The target was prophage pi2 protein 40: MEKTLTIDGKQITFKSTGGTARRYRNQFGRDLFADLMKMYPLMELQKEGISTENLDYETLQTIDFSVFENIAWSLAKTADSNIPDPDSWFDSFDEFPIMDIFPELQELIEKSLQTKKK

The starting design was a 93-residue minibinder: SNLYNFIKMLILLIIEALEEEPDEEVEEEVTEEEVEEALEEVIKEIKKKIKKKKEREELIDLLEEAEDVVGDNKSRRLMFFNFLRNLKEMLRQ

A model of the two together, with the target as the first chain:
Amino acid sequence: MEKTLTIDGKQITFKSTGGTARRYRNQFGRDLFADLMKMYPLMELQKEGISTENLDYETLQTIDFSVFENIAWSLAKTADSNIPDPDSWFDSFDEFPIMDIFPELQELIEKSLQTKKK
Amino acid sequence: SNLYNFIKMLILLIIEALEEEPDEEVEEEVTEEEVEEALEEVIKEIKKKIKKKKEREELIDLLEEAEDVVGDNKSRRLMFFNFLRNLKEMLRQ
Repeated sequence: MEKTLTIDGKQITFKSTGGTARRYRNQFGRDLFADLMKMYPLMELQKEGISTENLDYETLQTIDFSVFENIAWSLAKTADSNIPDPDSWFDSFDEFPIMDIFPELQELIEKSLQTKKK
Repeated sequence: SNLYNFIKMLILLIIEALEEEPDEEVEEEVTEEEVEEALEEVIKEIKKKIKKKKEREELIDLLEEAEDVVGDNKSRRLMFFNFLRNLKEMLRQ
């Protein structure tokens, strides 16, 4: 299943497959699942409407916002093998509101997995 | 619950990733017994954190499905073992 979002006036397509985890490791040298698990507390706060500007300094120090961007790139690269490396790709955007985008990507992952199970 | 849905997503993702993982040589070998111990620890944490019986049973069934996908594949065994350790740590937080 694919999802297309408009980001910075551009149409960006995202796709989730079983190969996304291997792509993530190959590109970033990190484990997708470990990184996702580290981000769960922040994702809970966002769903409750708590913005990051209201978090204390110690909590902010534990957040690796690049994880959300890395996941977004991996899903976009899965959909379009022609997009460039992560640094070049993100540099092409004037605005990339990752905290608004990521819930849409999480939904894509969930729906993609449900669709494969007939 | 939000936690249940997140864990379910993670387990479905690892099943897909395990299915895509070829049987390759690994630098670190993990025994079947180490995986079983890690799995038992995660199941214990799920029982603590997920209060609805139907949700707990579903998550445990999915974890057992993932274990079946691992089989005797050494690359899959290492991947699943690391997943279980990280999931346990997340649930204990």

The site was mostly helical, with a hydrophobic surface formed by target residues F33, L36, M37, Y40, M43, I109 and L113, and charged groups including R22, K116 and K117. The binder laid helix 1 along this surface, while helix 4 met target F33 and M37.

All structures and binding effects described here were computed, and none was measured. Each candidate carried one mutation in the binder and was compared with the parent, the best design up to that point.

## Candidate 1: L13M

Binder L13, in helix 1, rested against target F33, I109 and L113. With methionine there, predicted affinity rose, and this candidate became the parent. M13 kept those partners and added target L36, probably because its longer, flexible chain reached farther across the hydrophobic surface.

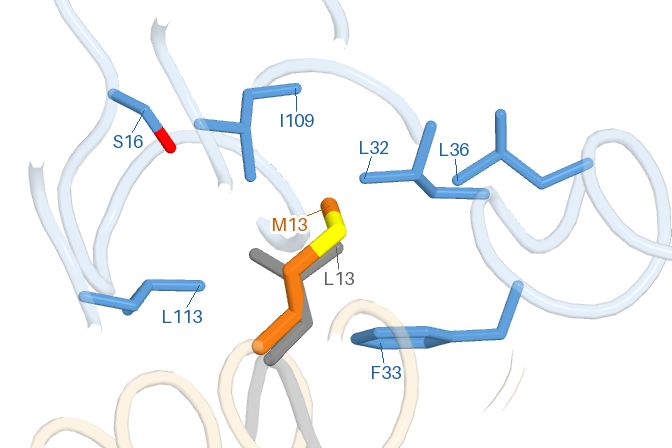
L13M is shown with the old side chain in gray, the new one in orange, and target residues, including F33, L36, I109 and L113, in blue. Only one of the repeated predictions is pictured each time, with dashes for its possible hydrogen bonds; only those that persist from model to model count as bonds in the text.

## Candidate 2: E16D

Binder E16, in helix 1, touched target L113, formed a salt bridge with K116 and hydrogen-bonded to the backbone of G18. Shortening it to aspartate was predicted to be tolerated, with no gain to displace the parent. D16 kept only the salt bridge, suggesting that the other contacts added little.

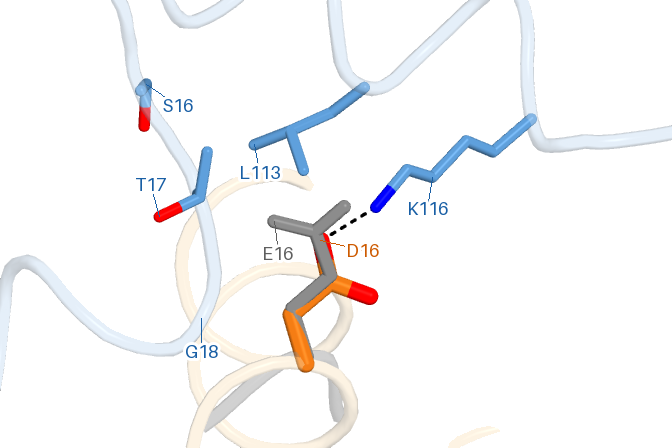
E16D is shown with target G18, L113 and K116.

## Candidate 3: E16A

Alanine removed the acidic group from the same glutamate, the partner of target G18, L113 and K116. Predicted affinity held steady, and the parent stayed. A16 only grazed G18 and L113, so even the salt bridge seemed dispensable. Ion pairs often gain little over leaving both charges in water.

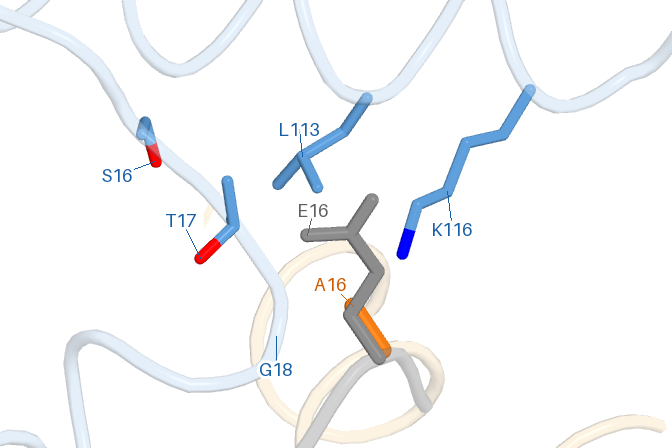
E16A appears beside target G18, L113 and K116.

## Candidate 4: N2H

At the start of helix 1, the parent's N2 brushed target Y40 and E44. Histidine was expected neither to help nor to hurt, and was not kept. H2 leaned on target K47, a contact apparently worth little.

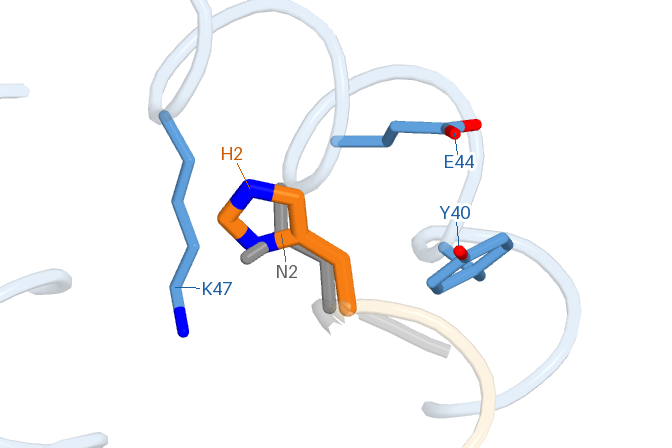
N2H is drawn with target Y40, E44 and K47.

## Candidate 5: E65D

Binder E65, in helix 3, had paired with target K117 in the starting model but made no consistent target contact in the parent. Aspartate left predicted affinity about level, and the parent remained. D65 found no regular partner either, which probably explained the indifference.

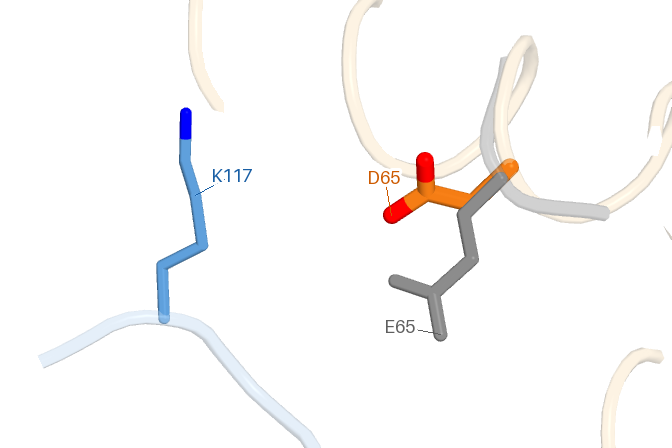
E65D is shown with target K117.

## Candidate 6: M90F

Over on helix 4, binder M90 lay against target M37. Phenylalanine was predicted to be advantageous and joined L13M in the parent. F90 touched both M37 and Y40 of the target, while binder E16 gained packing against target G18. The broad aromatic ring plausibly covered surface that methionine had left open.

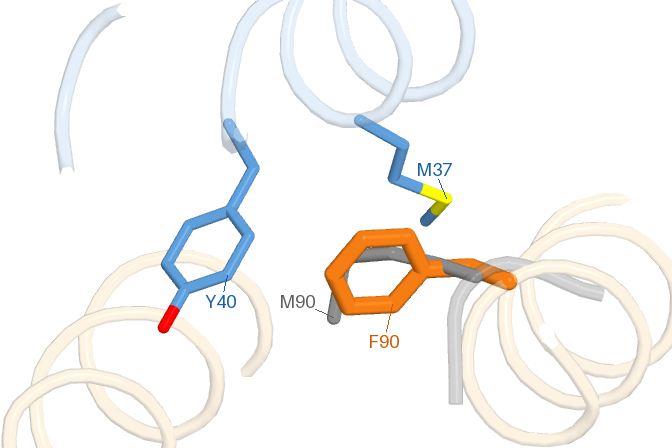
M90F appears with target M37 and Y40.

## Candidate 7: L12E

Binder L12, in helix 1, made a hydrophobic contact with target L113. Glutamate was expected to enhance affinity, making L13M+M90F+L12E the parent. E12 still touched L113 and now also lay against target K117, forming a salt bridge. Its methylene groups likely preserved some packing while its charged tip complemented the lysine.

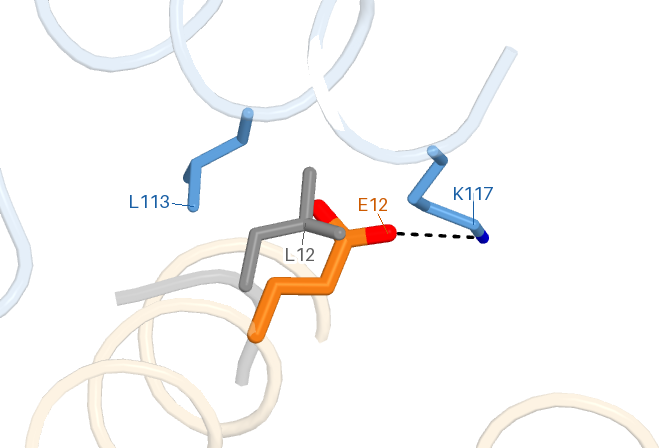
L12E is drawn beside target L113 and K117.

## Candidate 8: L3F

Binder L3, early in helix 1, met target Y40 through packing and a backbone hydrogen bond. Predicted affinity hardly moved with phenylalanine, so leucine stayed. F3 made the same contacts, and its ring apparently offered nothing extra.

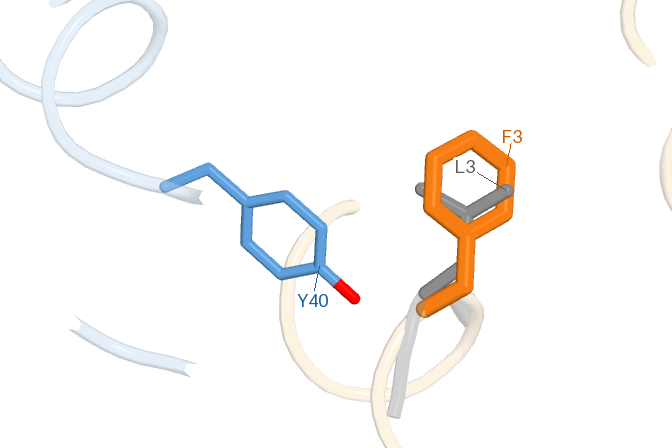
L3F is shown with target Y40.

## Candidate 9: M9V

In helix 1, binder M9 reached target I109 and E110. Predicted affinity fell with valine, and the mutation was dropped. V9 touched target E110 and L113 but no longer I109, and binder E12 lost its salt bridge to target K117. The short, branched side chain probably lacked the reach this position needed.

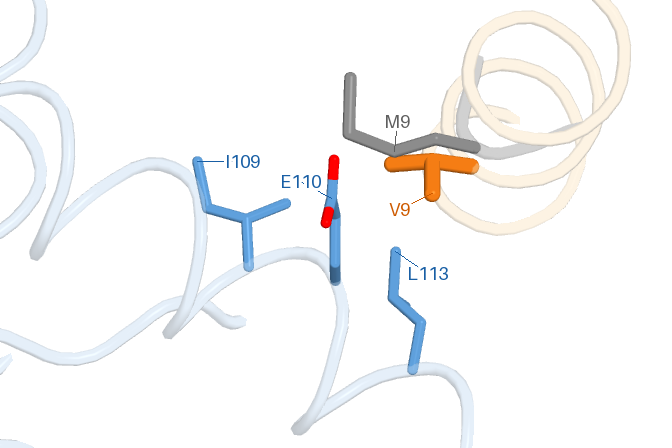
M9V appears with target I109, E110 and L113.

## Candidate 10: N86K

Binder N86, in helix 4, sat against target M37. Lysine was expected to hurt, and the parent stood. K86 contacted target A34 instead, while binder A17 lost touch with target F33. Weaker packing on the hydrophobic surface may have been the cost.

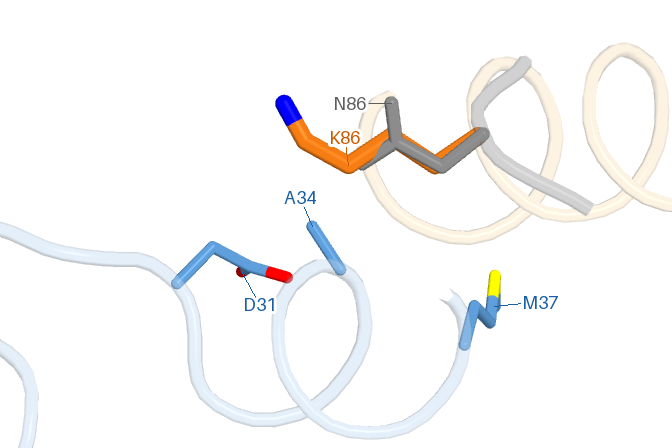
N86K is drawn with target D31, A34 and M37.

## Candidate 11: F90L

Leucine replaced binder F90, whose ring spanned target M37 and Y40. Predicted affinity fell sharply, so phenylalanine stayed. L90 still touched both residues, so the contacts alone did not explain the drop. Perhaps a flat ring fitted them more closely than a smaller, branched chain could.

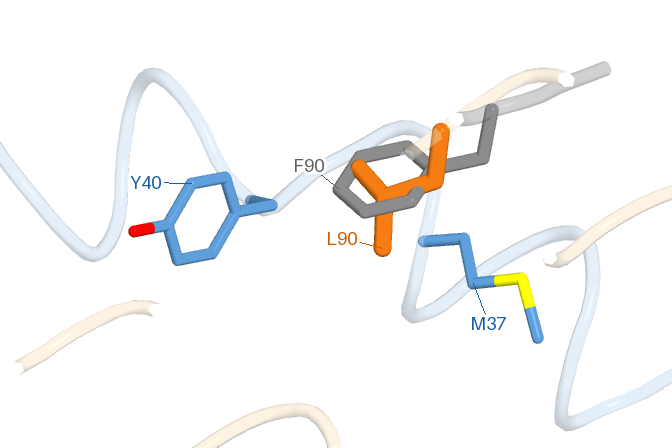
F90L is shown beside target M37 and Y40.

## Candidate 12: E19I

Binder E19, late in helix 1, formed a salt bridge with target K116. Isoleucine was predicted to be tolerated, without replacing the parent. I19 had no lasting contact with the target, suggesting that this ion pair had contributed little.

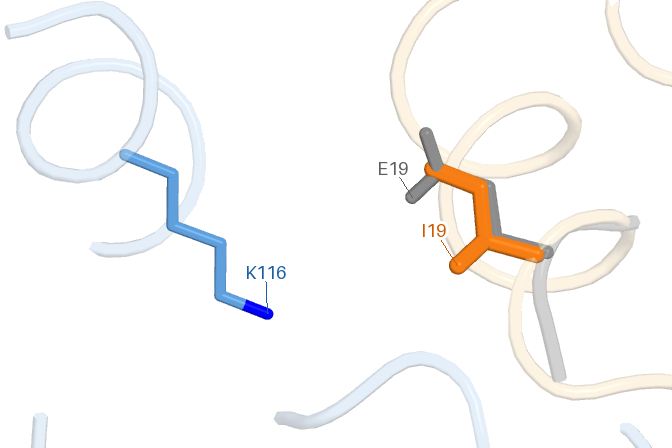
E19I appears with target K116.

## Candidate 13: M13L

This mutation restored the original leucine where binder M13 touched target F33, L36, I109 and L113. The reversal was expected to reduce affinity and was discarded. L13 again missed L36, and binder loop residue E24 lost a salt bridge to target R22. Methionine's reach thus seemed to matter in this later parent too.

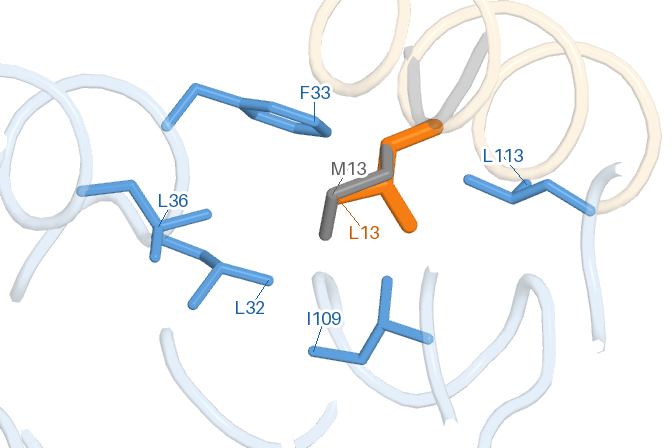
M13L is drawn among target F33, L36, I109 and L113.

## Candidate 14: E16L

In this parent, binder E16 lay against target L113 and K116 and paired with the lysine's charge. Leucine was predicted to be severely damaging and was not adopted. L16 touched both residues without the salt bridge. Since alanine had lost that bridge harmlessly in an earlier parent, the likelier problem was leucine's branched, nonpolar bulk, although the contacts did not establish this.

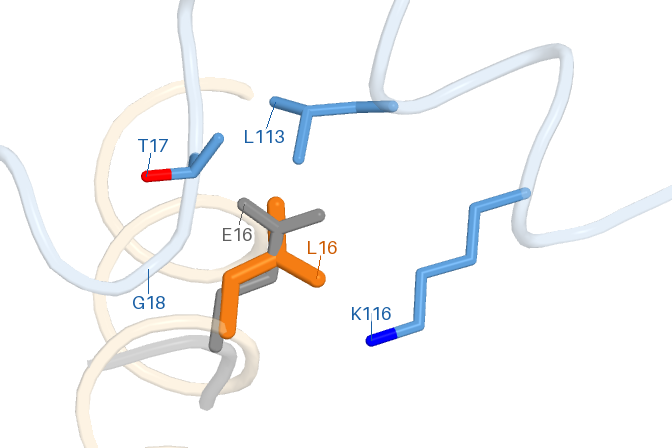
E16L is shown with target G18, L113 and K116.

## Candidate 15: F90I

Isoleucine took the place of binder F90, the helix 4 partner of target M37 and Y40. A large fall in predicted affinity left the parent in place. I90 retained only M37, and binder F6 lost target L36, although binder E21 gained a salt bridge to target R25. Together with the leucine result, this suggested that a branched aliphatic chain could not stand in for the ring.

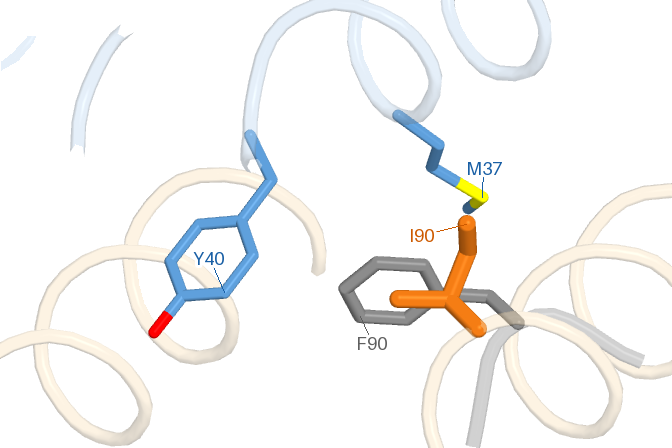
F90I appears beside target M37 and Y40.

## Candidate 16: E12V

Binder E12 touched target L113 and K117, forming a salt bridge with the latter. Valine was expected to hurt, so glutamate was retained. V12 contacted only L113, as the original leucine had. Both hydrophobic residues trailed glutamate, pointing to the interaction with K117 as its likely advantage.

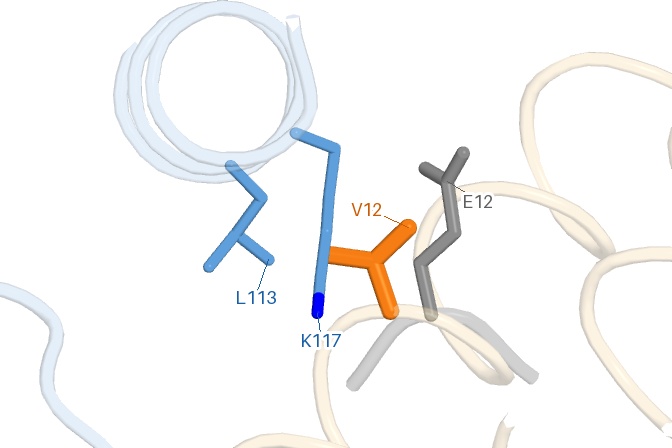
E12V is drawn with target L113 and K117.

## Candidate 17: N2L

Binder N2 made only glancing contact with target Y40 and E44. Predicted affinity fell with leucine, and the mutation was set aside. L2 settled against target Y40, E44 and K47, so lost contacts did not account for the result. A nonpolar group may have been poorly suited to those charged neighbours, where polar histidine had been tolerated.

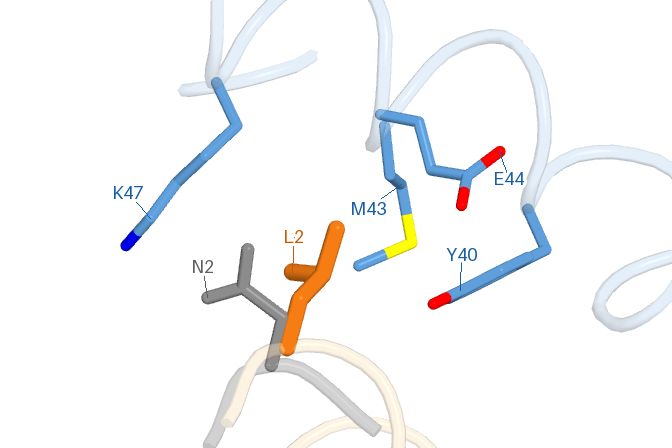
N2L is shown with target Y40, E44 and K47.

## The final design

The best design was L12E+L13M+M90F, with a predicted affinity far above that of the start and a confidently modelled interface.

Its sequence was: SNLYNFIKMLIEMIIEALEEEPDEEVEEEVTEEEVEEALEEVIKEIKKKIKKKKEREELIDLLEEAEDVVGDNKSRRLMFFNFLRNLKEFLRQ

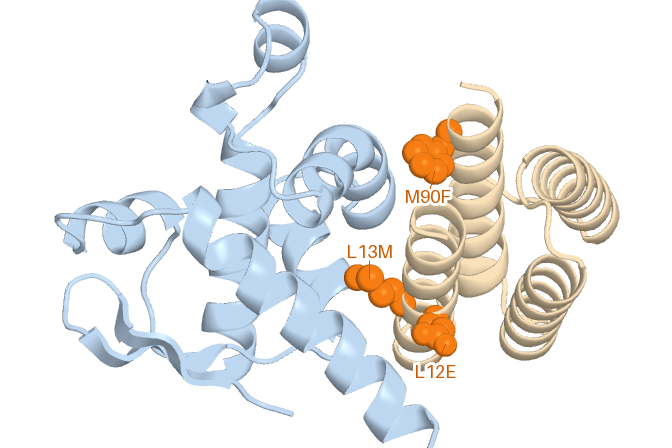
The whole complex is shown with the target in pale blue, the binder in pale orange and the mutated side chains as orange spheres.

What did this target want from a binder? The predictions favored hydrophobic side chains of particular shapes: flexible methionine at binder position 13 to reach target L36 alongside F33, I109 and L113, methionine at 9 to reach I109, and phenylalanine at 90 to cover M37 and Y40. Binder F6, L10, I14, F83 and L87 added to this surface, though they were never varied.

Among the charges, the predictions favored glutamate at binder position 12, facing target K117, whereas the salt bridges from 16 and 19 to target K116 each seemed individually dispensable. They favored avoiding leucine or isoleucine at binder position 90 and leucine at 16 above all, and also valine at 9 or 12, lysine at 86, and leucine at 2, 12 or 13.